# Substitutions in a minibinder against CRE-CDH-12

The target was the CRE-CDH-12 protein from Burkholderiales, possibly a single domain of it.

Target sequence: MLESEIWESGSHRSVDRLLPDGRRLAFCEVYSGALDSLEQANAVQHLIAAAPDLLGALRIVVTDTAGEARAQALRAIAKATGARP

Starting binder sequence: MSEKEYEAYVASVESGIEDLEELVAEAKEELEDNPEDVEEAKLQFNMKLAAVEDDYRQILKYDPDFDVESQLEAAEEKYETVFKKAEEKLAEQQ

Structure prediction before any mutation:
Amino acid sequence: MLESEIWESGSHRSVDRLLPDGRRLAFCEVYSGALDSLEQANAVQHLIAAAPDLLGALRIVVTDTAGEARAQALRAIAKATGARP
Amino acid sequence: MSEKEYEAYVASVESGIEDLEELVAEAKEELEDNPEDVEEAKLQFNMKLAAVEDDYRQILKYDPDFDVESQLEAAEEKYETVFKKAEEKLAEQQ
């Protein structure tokens, strides 16, 4: 489950996965050349590293959410998980 | 590119090169006893190298005289030596 993953920002702009055995593995690096600035690249790194936590929090919040806000939350969850477009 | 943004990019490349050198040291220690981890180590190094090279390309657009090529080549040579030793160890197990 993605929301149970622990990701952290690493040095340079890596996004690292913390494994149950204590190892720390980078699984992506944010390329500044694909973005508008180095500052934006750093912001993207932090957002990606927060993704499991954001997904988990959104799943909790949606249980008490109704109407259009609920619909928007469900679409975001679907996008994050690769479910129905 | 502003002078401030240029200085930030230079600092980023310098930090990335330090990270590459740290990855070499970590791989040398890890692969001595765990040569089966060599593909994981290659992934870690190559991914960081690509990101550092991407920053380097941004700098070159603004300052074509900026040069860290020899530093990158030195890190790559050290890492290839470490990988080759690990791969030879694995081959001996067959």

All structures and outcomes here were computed predictions, untested by experiment.

## Ala51Glu, Asp55Thr and Gln58Met

A variant with glutamate in place of Ala51, threonine in place of Asp55 and methionine in place of Gln58 was predicted to fall far short of the starting binder, which remained the template. It could not be placed reliably on the target. Binder Asp55 had hydrogen-bonded to target His12 and Ser32 and formed a salt bridge with Arg13, a network neutral threonine could hardly reproduce. Glutamate at 51 may also have been repelled by target Glu29.

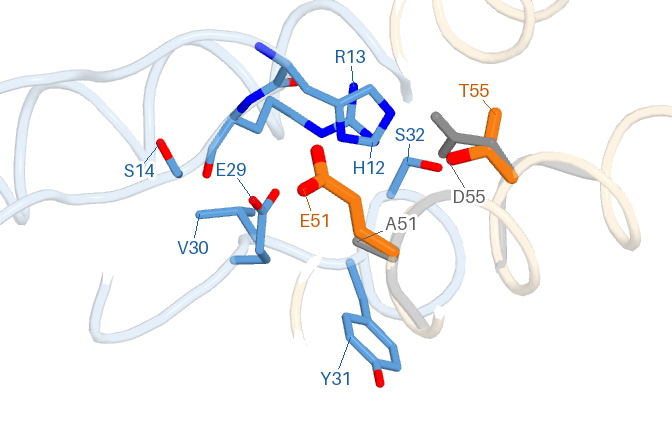
Asp55Thr and Ala51Glu overlaid on the earlier pose near target His12, Arg13, Glu29 and Ser32, with old side chains gray, new ones orange and target residues blue. These views use one predicted model apiece and draw its polar contacts as dashes; the discussion ignores those that don't recur across predictions.

## Leu43Arg, Met47Leu and Gln71Phe

Arginine in place of Leu43, leucine in place of Met47 and phenylalanine in place of Gln71 strengthened the predicted association, giving a new template. Only position 47, on the binder's second helix, made steady contact, lying against the target strand from Ala26 to Glu29 before and after. Less flexible leucine may have covered that surface more economically, though its contribution was not isolated. Binder Glu40 lost its salt bridge to target Arg23.

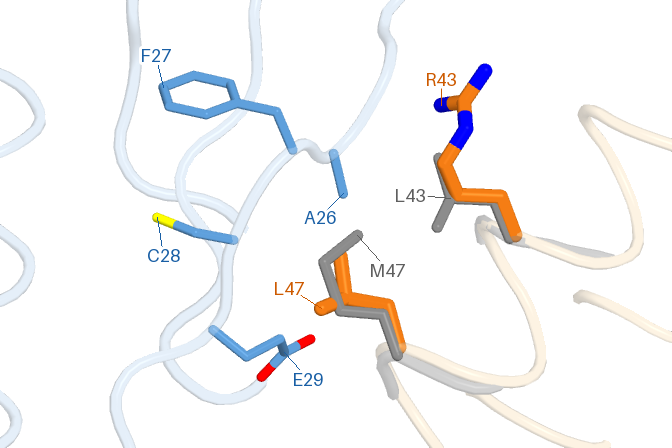
Met47Leu and Leu43Arg with target Ala26 to Glu29.

## Ser15Leu

With leucine in place of Ser15, the binder was predicted to bind more strongly, and this variant became the template. The serine, on the first helix, had only grazed target Ser11. Leucine rested against target His12, probably giving that ring a useful nonpolar partner.

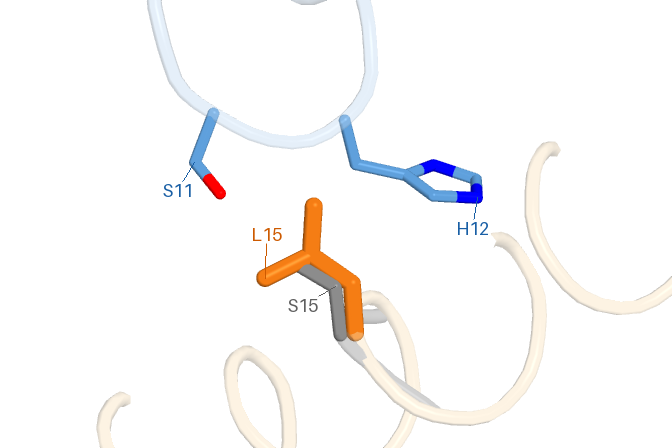
Ser15Leu beside target Ser11 and His12.

## Val52Ala

Carrying alanine in place of Val52, the binder was impaired in predicted binding. Valine's light touch on target His12 disappeared, as did the packing of binder Lys48 on His12 and binder Ala51 on target Tyr31. The valine apparently helped seat its neighbours.

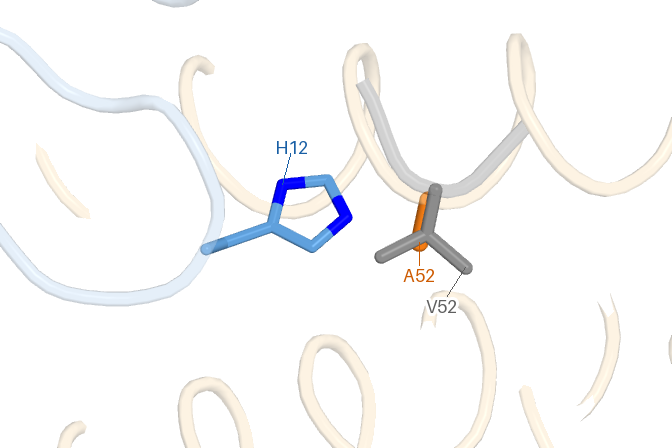
Val52Ala beside target His12.

## Glu21Ala, Leu47Arg and Ala51Val

With alanine in place of Glu21, arginine in place of Leu47 and valine in place of Ala51, the modelled binder held the target far less firmly and had no dependable pose. Binder Glu21 had made no steady contact, so suspicion fell on the others. Arginine brought charge to a packing site, and branched valine may have crowded target Glu29 and Tyr31.

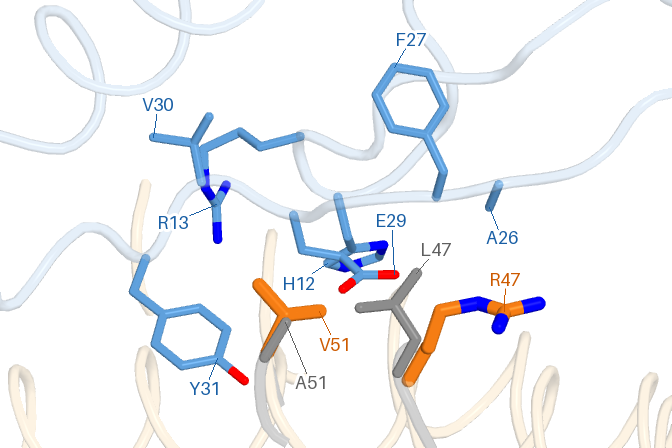
Ala51Val and Leu47Arg near target Ala26, Phe27, Glu29 and Tyr31.

## Tyr9Met, Ser12Ile and Asp54Met

Methionine in place of Tyr9, isoleucine in place of Ser12 and methionine in place of Asp54 greatly underperformed the template in prediction, leaving the binder's placement uncertain. Each removed a hydrogen-bonding side chain. Binder Tyr9 had bonded to target Ser32, binder Ser12 to target His12 and Arg13, and binder Asp54 to the target backbone at Ser32 and Gly33. The combined loss, or the bulk added at 12 and 54, could have been responsible.

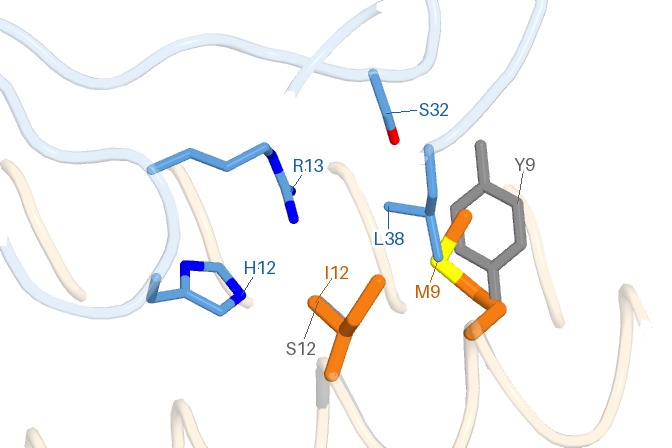
Ser12Ile and Tyr9Met overlaid on the earlier pose, with target His12, Arg13, Ser32 and Leu38.

## Leu15Met, Asp19Thr and Lys48Arg

Methionine in place of Leu15, threonine in place of Asp19 and arginine in place of Lys48 sharply weakened the computed association. Yet methionine still lay against target His12, and threonine still bonded to target Ser11. Arginine kept the salt bridge to target Glu29 and added a bond to Ser11, but lost lysine's packing on His12 and Glu29. These modest differences did not readily explain so large a drop.

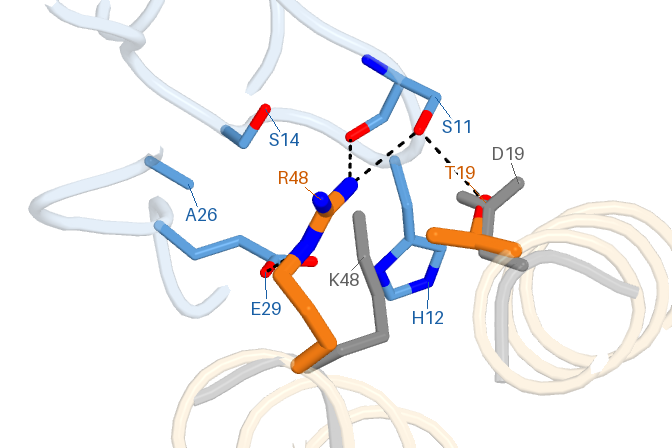
Lys48Arg and Asp19Thr with target Ser11, His12 and Glu29.

## Asp19Ala, Arg43Phe and Lys78Arg

With alanine in place of Asp19, phenylalanine in place of Arg43 and arginine in place of Lys78, the binder was expected to bind much more weakly. Alanine could not keep the hydrogen bond to target Ser11, and binder Leu15 slipped off target His12, suggesting a loosened first helix. Phenylalanine only brushed target Ala26 and Phe27, and position 78 stayed clear. Bonds gained from binder Glu40 to target Arg23 and binder Lys48 to target Ser11 evidently did not compensate.

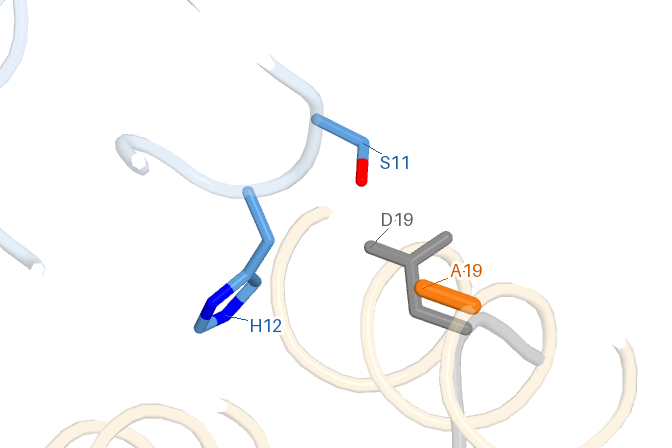
Asp19Ala near target Ser11 and His12.

## Leu47Phe, Lys48Met and Gln58Glu

Carrying phenylalanine in place of Leu47, methionine in place of Lys48 and glutamate in place of Gln58, the binder was severely impaired in predicted binding, with no trustworthy pose. Methionine lacked the amine that had paired with target Glu29 and bonded to the Ser11 backbone. Phenylalanine may also have fitted the strand poorly, while glutamate added charge beside target Gly33.

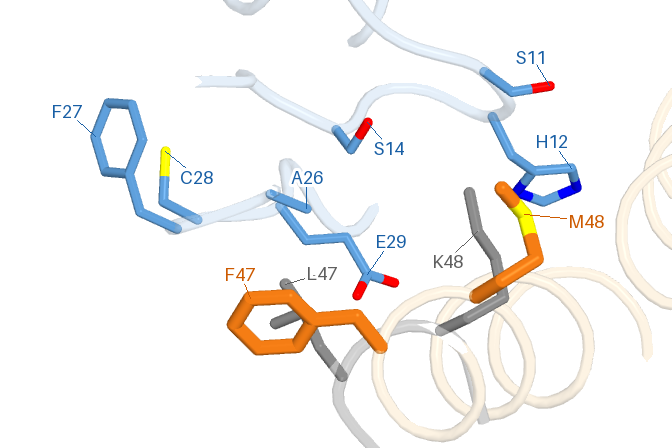
Leu47Phe and Lys48Met near target Ser11, His12 and Ala26 to Glu29.

## Ala8Lys, Leu47Gly and Asp55Thr

With lysine in place of Ala8, glycine in place of Leu47 and threonine in place of Asp55, the predicted hold was far looser and the pose unresolved. Binder Ala8 had only skimmed target Leu38. The likelier causes were glycine, which leaves nothing to cover the strand and destabilizes helices, and the loss of the charge facing target Arg13.

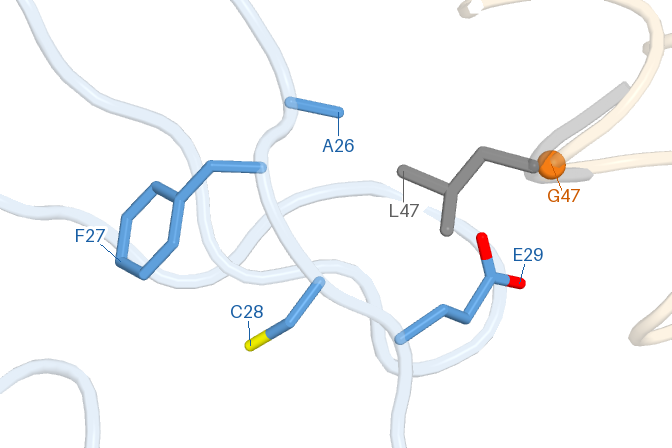
Leu47Gly overlaid on the earlier pose beside target Ala26 to Glu29.

## Ala51Arg

Arginine in place of Ala51 was predicted to underperform the template by a wide margin, and alone it left the binder without a credible pose. Alanine's methyl group had nestled against target Glu29 and Tyr31. Although arginine could in principle pair with Glu29, there was probably no room, consistent with the earlier variants bearing glutamate or valine here.

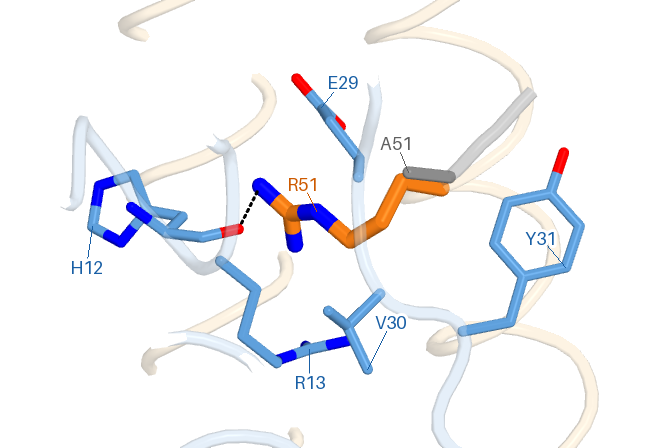
Ala51Arg near target His12, Glu29 and Tyr31.

## Tyr9Arg, Ala50Leu and Phe71Arg

Arginine in place of Tyr9, leucine in place of Ala50 and arginine in place of Phe71 left the predicted association about the same, so the template was kept. Binder Arg9 preserved the bond to target Ser32 and the packing on Leu38, though not on Ser32, and position 71 remained out of contact. Binder Leu50 settled against target Tyr31 and binder Glu5 engaged target Ser37 and Leu38, while binder Leu15 left target His12. Gains and losses may have cancelled.

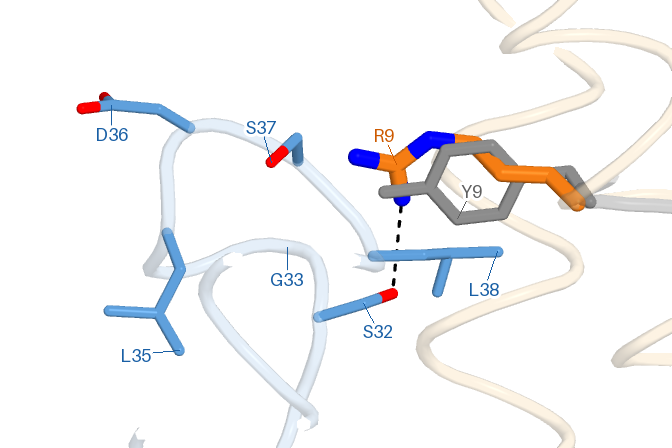
Tyr9Arg with target Ser32, Ser37 and Leu38.

## Gln44Trp

With tryptophan in place of Gln44, the binder was predicted to bind far more weakly. Glutamine had lain against target Leu25 and Ala26 and hydrogen-bonded to the Ala26 backbone. Tryptophan kept only the Leu25 contact, although binder Ala50 now met target Tyr31. This strand apparently needed a slim polar partner more than a large ring.

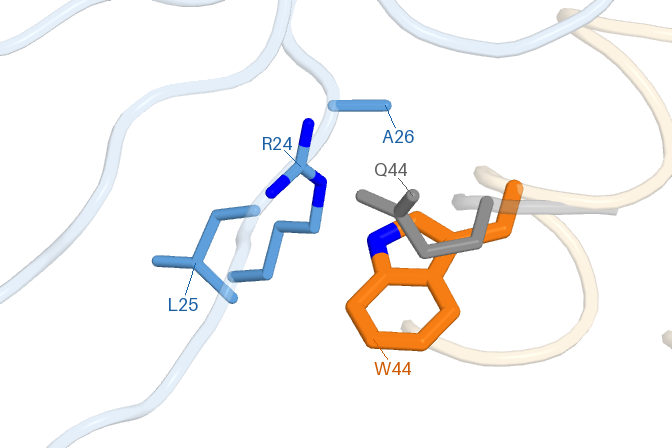
Gln44Trp beside target Leu25 and Ala26.

## Gly16Ala, Asp55Glu and Gln58Arg

Carrying alanine in place of Gly16, glutamate in place of Asp55 and arginine in place of Gln58, the binder was greatly impaired in modelled binding and could not be positioned with confidence. Glutamate kept the charge, but may have overreached target His12, Arg13 and Ser32. Added bulk at 16, near target His12, or at 58, against target Gly33, could equally have contributed.

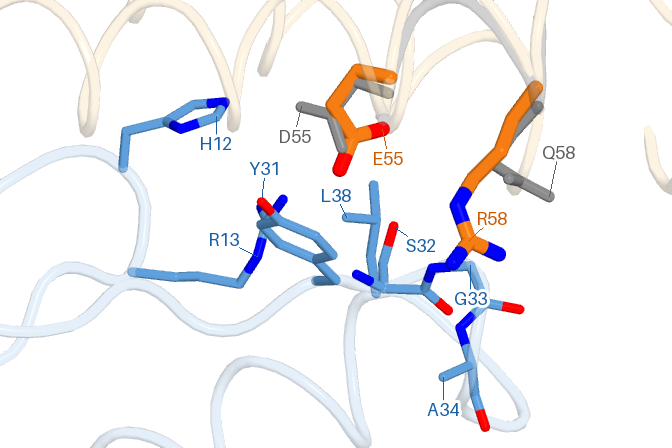
Asp55Glu and Gln58Arg overlaid on the earlier pose, with target His12, Arg13, Ser32 and Gly33.

## Leu15Asn, Asp19Gly and Lys48Glu

With asparagine in place of Leu15, glycine in place of Asp19 and glutamate in place of Lys48, the computed grip was much weaker, and no reliable pose emerged. Reversing the charge facing target Glu29 probably turned attraction into repulsion. The other substitutions removed the nonpolar partner of target His12 and a hydrogen-bonding partner of target Ser11.

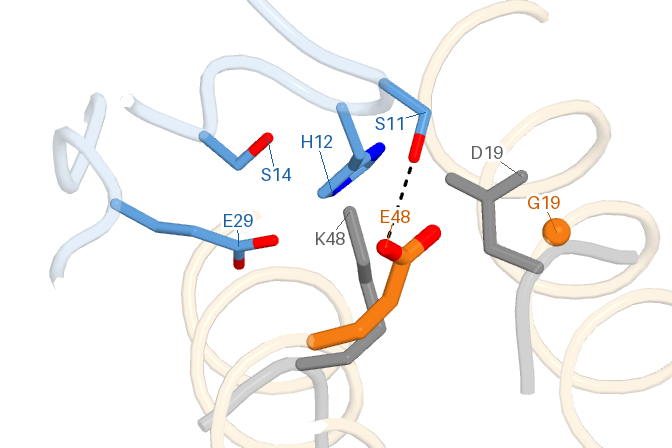
Lys48Glu and Asp19Gly near target Ser11, His12 and Glu29.

## Val13Ile, Glu40Thr and Phe71Gln

Isoleucine in place of Val13, threonine in place of Glu40 and glutamine in place of Phe71 outperformed the template in prediction and replaced it. Binder positions 13 and 71 made no steady contact, and threonine only grazed target Leu25, where glutamate had packed. Binder Ala50 gained packing on target Tyr31, but so had the tryptophan variant, and the contacts left the improvement unexplained.

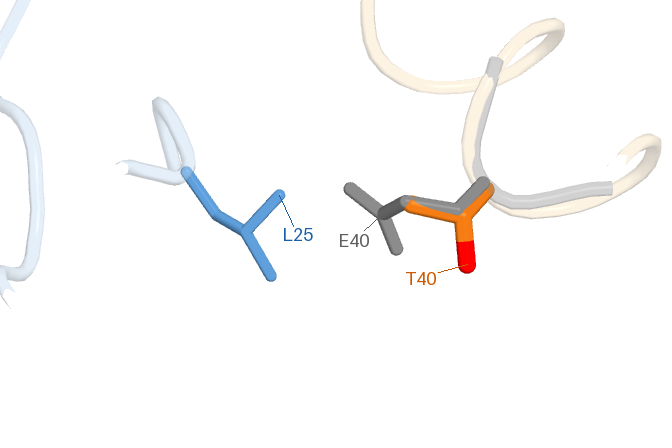
Glu40Thr beside target Leu25.

## Ser12Ala

Alanine in place of Ser12 did not appreciably alter the predicted association, and the template kept its serine. The side-chain bonds to target His12 and Arg13 vanished, while the backbone bond to His12 persisted. The hydroxyl thus seemed dispensable, and size may have mattered more in the earlier isoleucine variant.

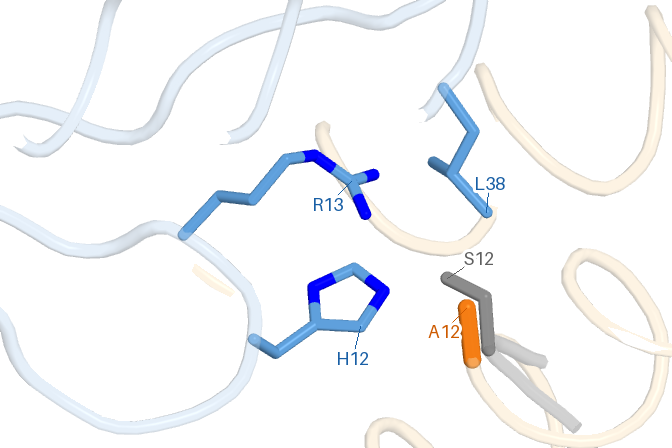
Ser12Ala with target His12 and Arg13.

## Leu15Gln, Leu47Ala and Gln58Leu

With glutamine in place of Leu15, alanine in place of Leu47 and leucine in place of Gln58, the binder was expected to bind much more weakly. Their packing on target His12, the Ala26 to Glu29 strand and Gly33 dwindled to glancing contacts with target Ser11, Glu29 and Ser32, respectively. Binder Thr40 settled on target Leu25, but binder Ala50 left target Tyr31. The widespread loss of packing probably caused the decline.

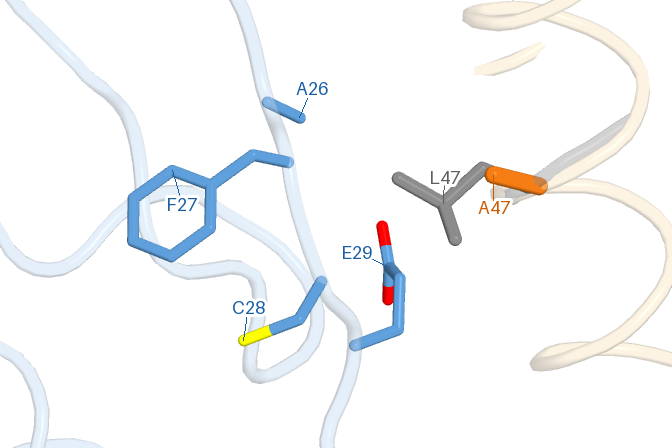
Leu47Ala beside target Ala26 to Glu29.

## Tyr9Phe, Leu47His and Gln58Met

Carrying phenylalanine in place of Tyr9, histidine in place of Leu47 and methionine in place of Gln58, the binder was heavily impaired in predicted binding. Phenylalanine kept tyrosine's packing but lost its bond to target Ser32, and methionine still met target Gly33. Histidine bonded to the target backbone at Cys28 and Glu29 but left Phe27, while binder Ala50 left target Tyr31. The new bonds may not have repaid the cost of burying a polar ring.

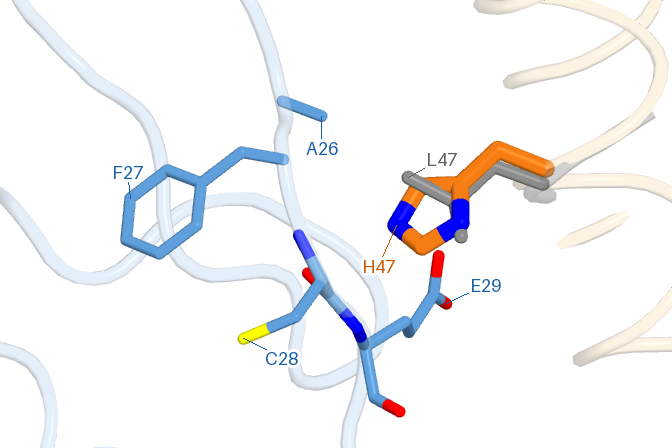
Leu47His beside target Ala26 to Glu29.

## The final template

The best design carried isoleucine in place of Val13, leucine in place of Ser15, threonine in place of Glu40, arginine in place of Leu43 and leucine in place of Met47, with position 71 back to glutamine. It was predicted to bind far better than the starting binder, through a confidently modelled interface.

Final binder sequence: MSEKEYEAYVASIELGIEDLEELVAEAKEELEDNPEDVETAKRQFNLKLAAVEDDYRQILKYDPDFDVESQLEAAEEKYETVFKKAEEKLAEQQ

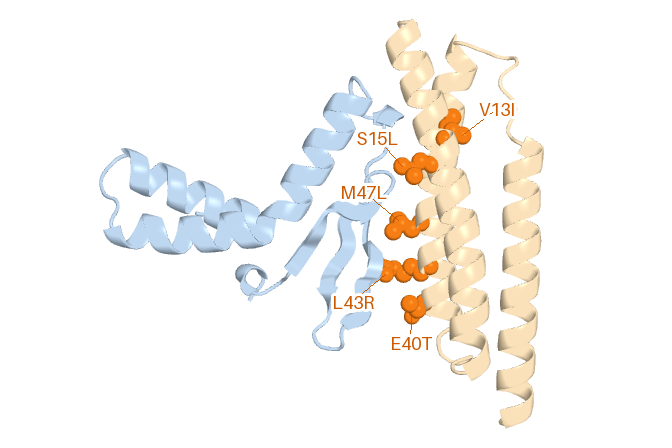
The final complex, with the target pale blue, the binder pale orange and side chains that differ from the start as orange spheres.

## What the target wants from a binder

On the binder's second helix, the predictions favored glutamine at 44 for the target's Ala26 backbone, a leucine-like side chain at 47 over the strand, and lysine at 48 opposite target Glu29. They also favored alanine at 51, valine at 52, and aspartates at 54 and 55 for the target's Ser32 and Gly33 backbone and its His12 and Arg13, respectively. Gln58 stayed against target Gly33.

On the first helix, they favored leucine at 15 against target His12, a small residue at 12, aspartate at 19 for target Ser11, and a hydrogen-bond donor at 9 able to reach target Ser32 while lying on Leu38.

The preferences at 15, 44, 51 and 52, and the tolerance of alanine at 12, came from single substitutions. The rest were inferred from combinations and were less certain. The predictions argued against bulk at 44 or 51, shrinking 52 or 47, putting polar groups at 47, and removing or reversing the charges at 48 and 55.